Mutations at the interface of a nanobody with Weissella methylenetetrahydrofolate reductase

This site on the enzyme mixes hydrocarbon side chains with charged and polar groups across helices and loops. A binder must cover the former without leaving the latter stripped of water and unpaired. All structures and effects described here come from computation, not experiment.

Target sequence: MEKTIKYSLEISTPATVGEQEDLIRQLQTLPRDEIEFIAITIGAGGSIELATPVLSFIQLLLECINVPIVPHVTGSHQTQAQVQELLRKLSGMGIQTVLAVRGDGEPNAFGHGDDLIRFIEKTGEFEVLGAAYPEGHPEDDNLQQTIQTVERKRLAGAKALMTQVVMDNHRLYQFQQALKTAQVSMPLIIGVMPYVQRERVIKMIQLTQVTPSPVVQGLLTQTDVNAFKSEGLALTIKQIVDLRKHGYSHIHLFCQNDIAVVSELFQGL

Starting nanobody: QVQLQESGGGLVQAGGSLRLSCAASGNTFSKKSMGWYRQAPGKEREFVAAINSRGRTTYADSVKGRFTISRDNAKNTVYLQMNSLKPEDTAVYYCASNYGSYWGQGTQVTVSS

Predicted structure:
């Protein structure tokens, strides 16, 4: 019997209350049975004052959206005491799962991502998801270090790892094979971005340094906005179908608050 | 602002080899992904090969094993070594920076049977 793919979405807090209400109305139109959770970035900065607008929006989501909310938690630009206070607030709001991403900002409360995962696990309050980098984190010197990082995150208590955006499934499959060869067992949630705006895809590549597949690199030469969206959506669907055929059952969508595109994807799947 | 200039094209017999070069001017070459695309008459431009700033390479299936992309950051140059050339490799070859944000003028490669 073929497993049904489940999805999670990544959103960020809109700048205005009106935009927040619009985003919530759009989220409410999605088929709830297919959405495992909604992940939300808390943004850079370590102070509660900088996080307060995001926490207010999370509370609104909890009241209006009937799927789990998974905030990102980072060590960037803060102390361990500040991270602990944020975790206390999230637990008090009823958050049960967090995504631990060390972040690159200095000062950083943690040396490595597994340190942050362990710190959160010690609270006993959360399931912890971590991040995976199938093509290697910039700080990794080789594949060996990448695999060792996954094992450290597993030992620290990560329930699953969410991959950085995958723009070439073959590179994901090579990563999975390397984990298998090293006898490292870790559930993966596969990050995918809809290829619907050329400039956003290029910016994502620039930020993450992931390697787009030959077909995505071909798509990027399309300068007509409507043709790009049409062809890119078809490539996104083909990519997700290929992931399903390879046994992956949880896709995380980096949709950049574009819920209409998520709806279009679901209609084609 | 980036200017790209290809060189090394020409006429070659099937089975032969050519090495294309693309010199980049302007800003931060070492931080940019560089690639080669080609366009045969009456066809759409297609991806050939790319090399990112970390040295990771990607090849179209039709050229894998025959073509090699490389870069020399000291000379701001990207290369395409083309071996075992076939008549179907005949095209104008374009150097591109940043996934087609900037293009060179192209260089003609013609492979005769």
């Amino acid at each position: 019997m073929e497993k049904t793919i489940k999805y999670s979405l990544e959103i960020s807090t809109p700048a205005t209350v009106g935009e927040q209400e619009d985003l919530i109305r759009q989220l409410q139109t999605l088929p709830r049975d297919e959405i495992e959770f909604i992940a939300i970035t808390i943004g850079a900065g370590g102070s509660i004052e900088l996080a307060t607008p995001v926490l207010s929006f999370i509370q609104l989501l909890l009241e209006c959206i009937n799927v789990p909310i998974v905030p990102h938690v980072t060590g960037s630009h803060q102390t361990q005491a500040q991270v602990q206070e944020l975790l206390r607030k999230l637990s008090g709001m009823g958050i049960q799962t967090v995504l631990a991403v060390r972040g690159d900002g200095e000062p950083n409360a943690f040396g490595h991502g597994d340190d942050l995962i362990r710190f959160i696990e010690k609270t006993g309050e959360f399931e912890v998801l971590g991040a995976a980098y199938p093509e290697g984190h910039p700080e990794d010197d080789n594949l060996q270090q990448t695999i060792q990082t996954v094992e450290r995150k597993r030992l620290a208590g990560a329930k699953a790892l969410m991959t950085q955006v995958v723009m070439d499934n073959h590179r994901l499959y090579q990563f999975q094979q390397a984990l298998k060869t090293a006898q490292v067992s870790m559930p993966l949630i596969i990050g995918v971005m809809p290829y619907v705006q050329r400039e956003r895809v290029i910016k994502m590549i620039q930020l993450t340094q992931v390697t787009p597949s030959p077909v995505v690199q071909g798509l990027l030469t399309q300068t007509d906005v409507n043709a790009f969206k049409s062809e890119g959506l078809a490539l996104t669907i083909k990519q997700i179908v290929d992931l399903r055929k390879h046994g992956y059952s949880h896709i995380h969508l980096f949709c950049q608050n574009d819920i209409a595109v998520v709806s279009e994807l679901f209609q084609g799947l | 602002q980036v200017q790209l200039q290809e060189s090394g094209g020409g006429l070659v017999q099937a089975g032969g080899s050519l090495r294309l070069s693309c010199a980049a001017s302007g800003n931060t070459f070492s931080k940019k992904s560089m690639g080669w695309y080609r366009q045969a008459p009456g066809k759409e431009r297609e991806f050939v090969a790319a090399i990112n700033s970390r040295g990771r390479t990607t090849y179209a299936d039709s050229v894998k094993g025959r073509f090699t992309i490389s870069r020399d950051n000291a000379k701001n140059t990207v290369y395409l070594q083309m071996n075992s050339l076939k008549p179907e490799d005949t095209a104008v070859y374009y150097c591109a920076s940043n996934y087609g944000s900037y293009w060179g003028q192209g260089t003609q490669v013609t492979v005769s049977s």

Numbering is sequential along each chain and follows no antibody scheme. In the starting model, the binder's CDR3 residue Y99 lies against target I205, P212, Q217 and L220. CDR2 reaches target E135, R171, Q209 and P214, while framework residues Y37, F47 and W103 cover target P214, Q217 and T221.

The mutant with T to I at position 57, in CDR2, is predicted to bind more avidly than the starting design. The backbone hydrogen bond from T57 to target R171 gives way to a glancing contact, so the contacts do not explain the gain. This becomes the best design so far.

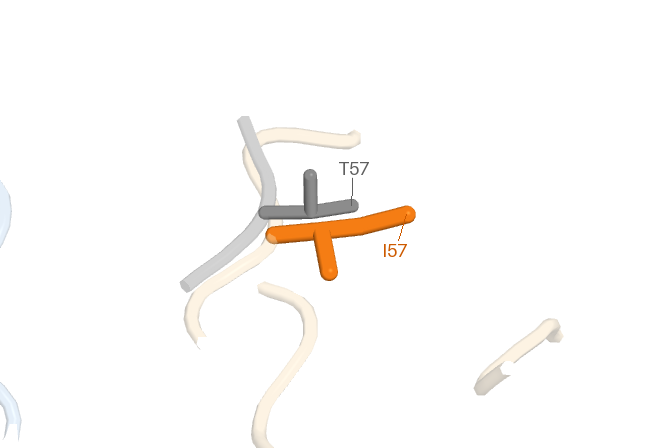
T to I at position 57, with no target residue near enough to draw; in all close-ups the old side chain is gray, the new one orange and target residues blue. These views use one predicted model apiece and draw its polar contacts as dashes; the description keeps to bonds found in a majority of the models.

Where N to T at position 52, R to L at 54, G to V at 100 and S to E at 101 are made together, predicted affinity drops steeply. No reliable complex emerges. Binder N52 and R54 previously lay by target Q209, and the G100 backbone bonded to target R198. Valine may restrict that backbone, but no mutation can be blamed individually.

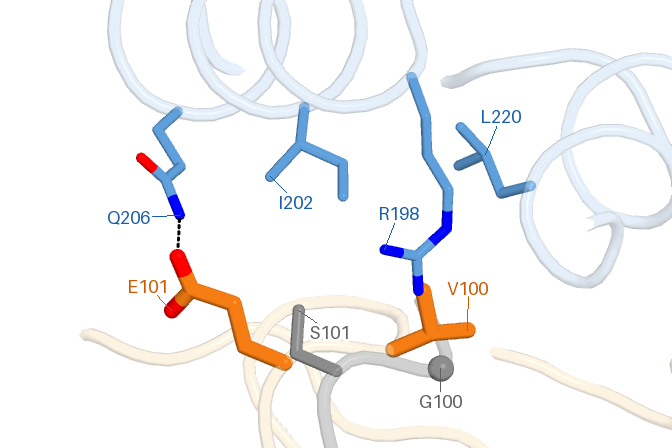
G to V at position 100 and S to E at 101, with target R198, I202, Q206 and L220.

With Y to V at position 99, modelled binding falls far below that of the best design so far. The tyrosine covered target I205, P212, Q217 and L220 and bonded to R198 through its backbone, whereas the mutant cannot be placed with confidence. Valine is probably too short to span this largely nonpolar patch.

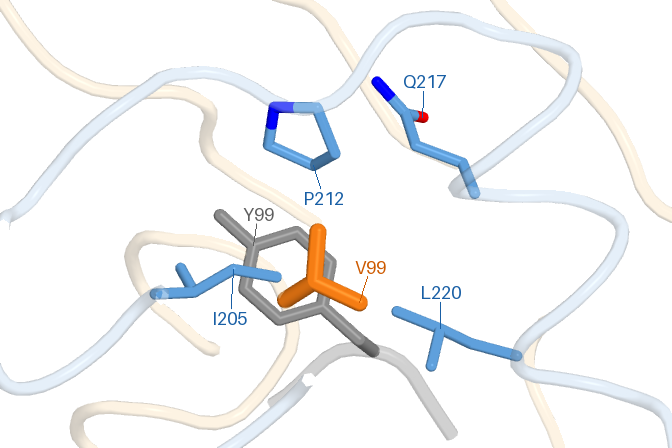
Y to V at position 99, with target I205, P212, Q217 and L220.

The mutant combining I to T at position 57, T to L at 58, Y to K at 59 and Y to F at 99 is likely to bind far less avidly. Its orientation on the target is uncertain. Binder T58 had rested on target P214 and hydrogen-bonded to Q217, a bond leucine's side chain cannot make, although the other mutations may contribute.

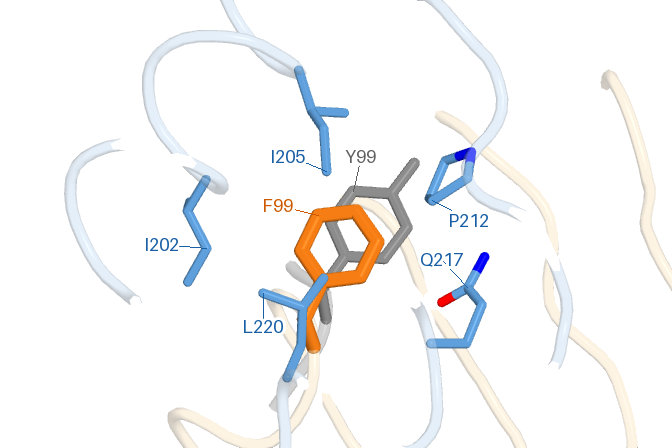
Y to F at position 99, with target I202, I205, P212, Q217 and L220.

Where S to L at position 53 is made, computed affinity is roughly preserved. Serine only grazed target Q209, and leucine settles against it without evident benefit. The best design so far still carries only I57.

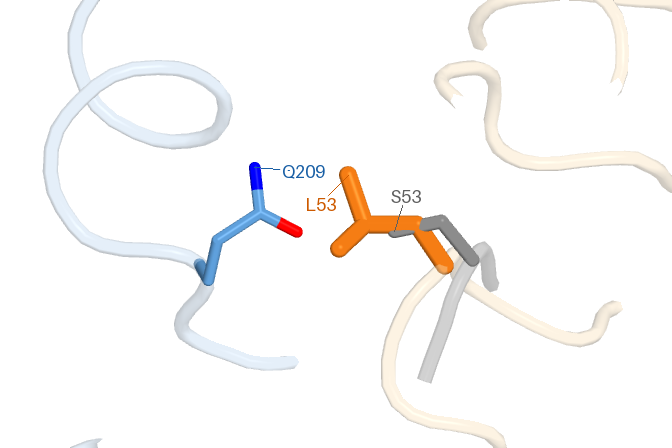
S to L at position 53, with target Q209.

With S to L at position 53, R to L at 54, G to R at 55 and Y to F at 99, predicted binding rises sharply. Both leucines lie against target Q209, while R55 makes no lasting contact. F99 keeps the tyrosine's contacts and adds target I202, consistent with a nonpolar patch that needs no hydroxyl. Binder N52 gains a hydrogen bond to the target Q209 backbone, and binder R56 gains bonds to the G136 and Q209 backbones. The credit cannot be divided, and all four mutations are carried forward.

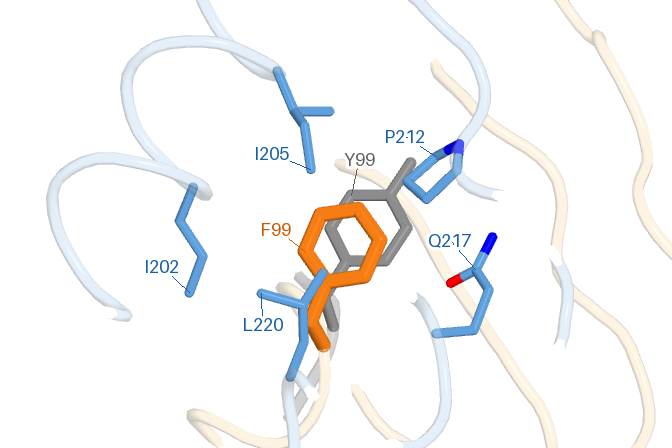
Y to F at position 99, with target I202, I205, P212, Q217 and L220.

The mutant with L to F at position 53, I to Q at 57, G to I at 100 and S to K at 101 is expected to bind much less avidly than this new best design. F53 spreads onto target G136, H137 and P138, I100 meets target I202, and K101 trades serine's hydrogen bond to target R198 for contact with Q206. The binder shifts, however, pulling its framework residues Y37 and F47 off target T221 and P214, respectively. The added bulk may gain local contacts at the expense of the overall fit.

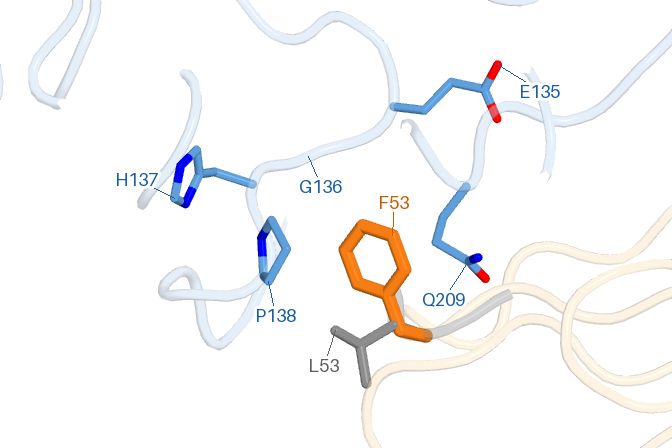
L to F at position 53, with the old binder laid onto the new pose and target E135, G136, H137, P138 and Q209 drawn.

Where R to E at position 56 is made, predicted affinity collapses. Arginine lay along target E135 and hydrogen-bonded to the backbones of E135, G136 and Q209; with glutamate, no dependable binding mode is found. A carboxylate cannot donate to backbone carbonyls and would repel E135, which plausibly explains the loss.

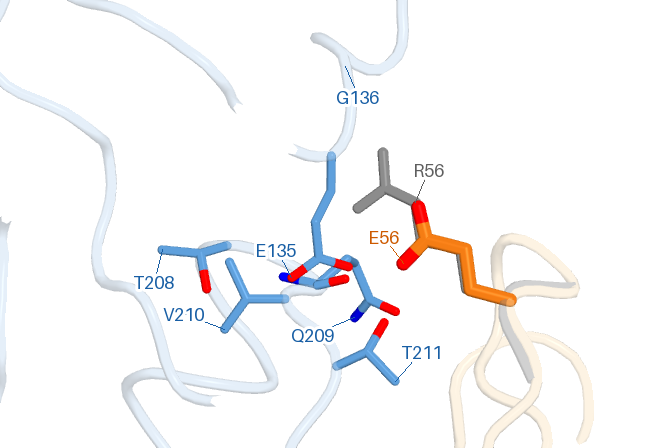
R to E at position 56, laid onto the earlier design's pose, with target E135, G136, T208, Q209, V210 and T211.

With I to T at position 57, modelled binding goes up. Both residues bond to target R171 through the backbone. Elsewhere, binder L53 gains a backbone hydrogen bond to target Q209, and binder T58 loses its bond to the target P212 backbone. The reversion is kept. Since the opposite mutation helped earlier, the preference here appears to depend on the surrounding sequence.

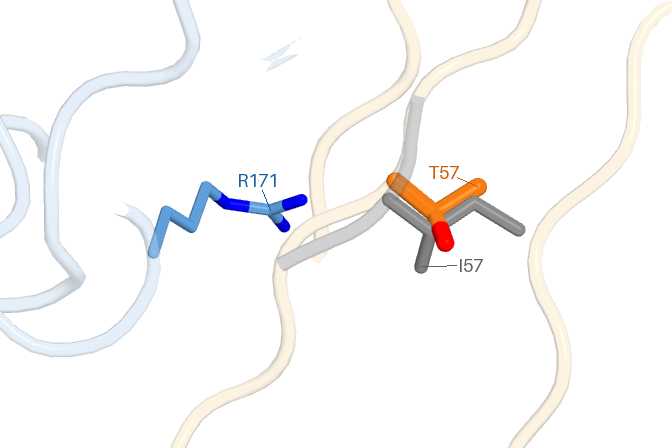
I to T at position 57, with target R171.

The mutant with A to S at position 50, T to Y at 57, T to R at 58 and Y to H at 59 is likely to bind far more weakly than the best design so far. It yields no credible complex. The original residues lay near target R171, P214 and Q217, with T58 directly on P214. Larger side chains may crowd this stretch, but their effects are not separated.

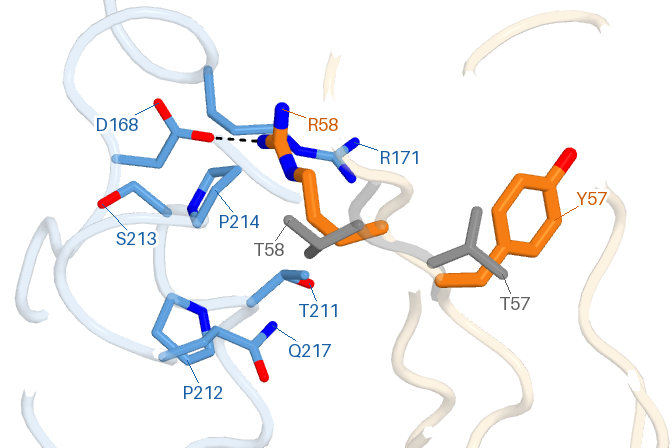
T to R at position 58 and T to Y at 57, with target D168, R171, T211, P212, S213, P214 and Q217.

Where L to S at position 53 is made, computed affinity slips. Leucine's backbone hydrogen bond to target Q209 is replaced by one from the serine side chain. The two residues were about equivalent earlier, so leucine's advantage may depend on the mutations acquired since, perhaps through how it positions the loop.

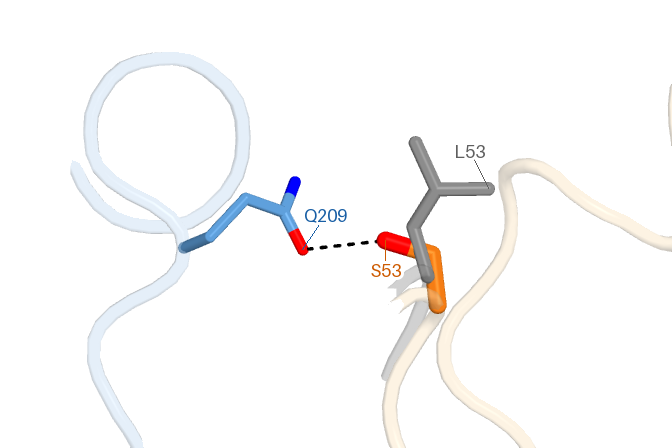
L to S at position 53, with target Q209.

With K to Y at position 32, N to T at 52, L to S at 53 and F to Y at 99, predicted binding is far down. The model no longer settles on a trustworthy arrangement. K32, in CDR1, had no persistent contact, but N52 and L53 both bonded to target Q209, and F99 covered the nonpolar patch. Serine at 53 is unfavorable alone, and the share of the others is unknown.

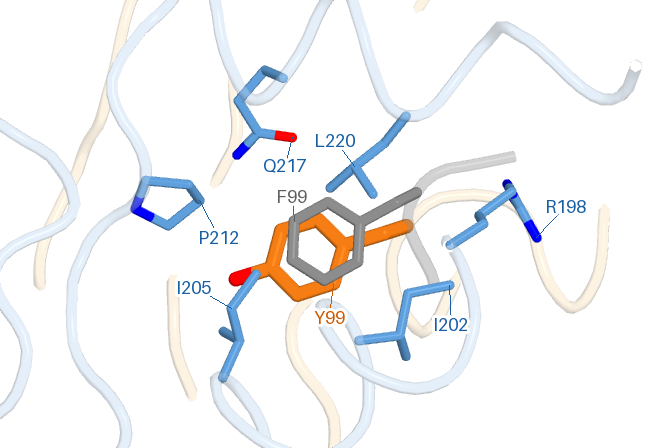
F to Y at position 99, with target R198, I202, I205, P212, Q217 and L220.

The mutant with N to I at position 98, in CDR3, is expected to bind much less avidly. Asparagine only skirted target R198 and I202, and isoleucine presses against I202. Meanwhile, binder L53 and R56 lose their hydrogen bonds to target Q209, although L53 now rests against it. A new hydrophobic contact in CDR3 thus seems to disturb the anchoring of CDR2.

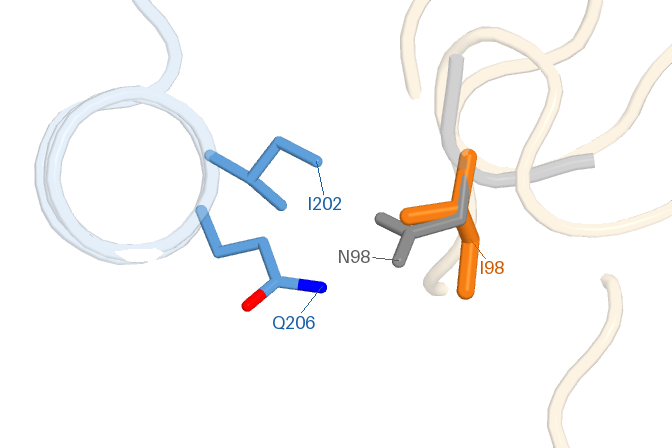
N to I at position 98, with target I202 and Q206.

Where T to M at position 57 is made, predicted affinity is essentially unchanged. The backbone bond to target R171 persists, and binder L53 gains contact with target Q209. The longer side chain finds no partner of its own, and threonine is retained.

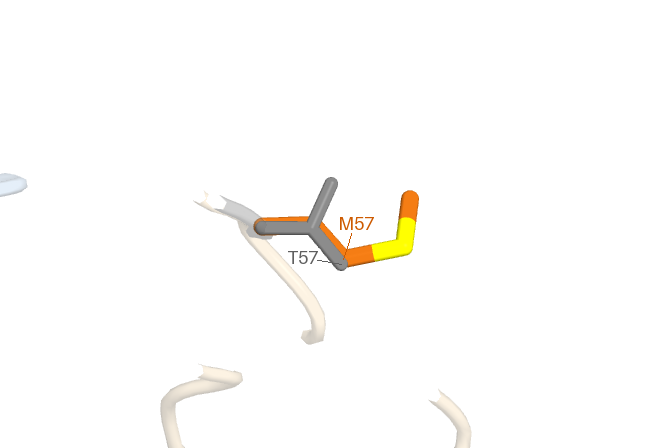
T to M at position 57, with no target residue near enough to draw.

With T to E at position 57, modelled binding goes down. The contacts match those of the methionine mutant, and no salt bridge forms with target R171. They leave the decline unexplained, though an unpaired charge may carry a cost.

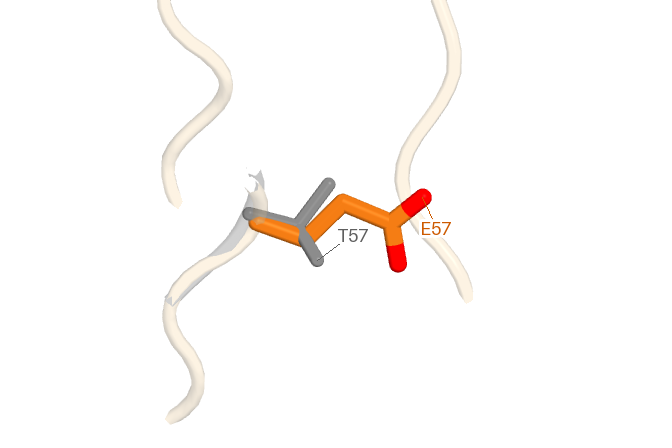
T to E at position 57, with no target residue near enough to draw.

The best design overall carries L53, L54, R55 and F99, with the original T57 restored. It has a confidently modelled interface and is predicted to bind far better than the starting nanobody.

Final sequence: QVQLQESGGGLVQAGGSLRLSCAASGNTFSKKSMGWYRQAPGKEREFVAAINLLRRTTYADSVKGRFTISRDNAKNTVYLQMNSLKPEDTAVYYCASNFGSYWGQGTQVTVSS

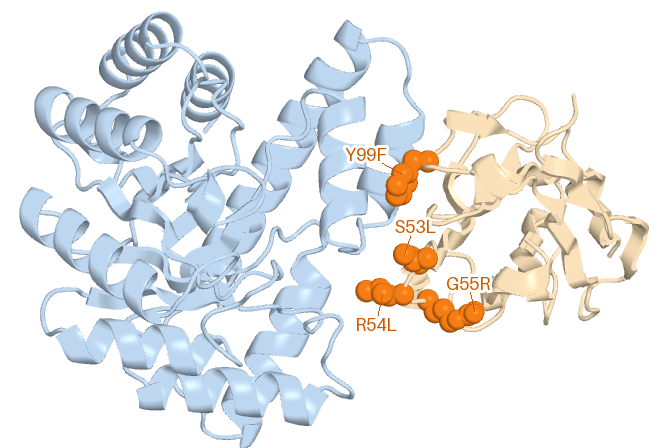
The final complex, with the target pale blue, the binder pale orange and side chains that differ from the start as orange spheres.

For this target, the predictions favor an aromatic ring at binder position 99, over target I202, I205, P212, Q217 and L220. They also favor arginine at 56, which pairs with target E135 and bonds to nearby backbone groups. Around target Q209, the preferred combination is binder N52 with leucines at 53 and 54, although only L53 is tested alone. Position 57 acts through its backbone and, in the final setting, accepts threonine or methionine better than glutamate. Binder T58, Y37, F47 and W103 complete the interface over target P214, Q217 and T221, and S101 bonds to target R198. The predictions disfavor valine at 99, an acid at 56 and isoleucine at 98. More tentatively, they disfavor added bulk at 58, 100 and 101, which is tested only in combinations.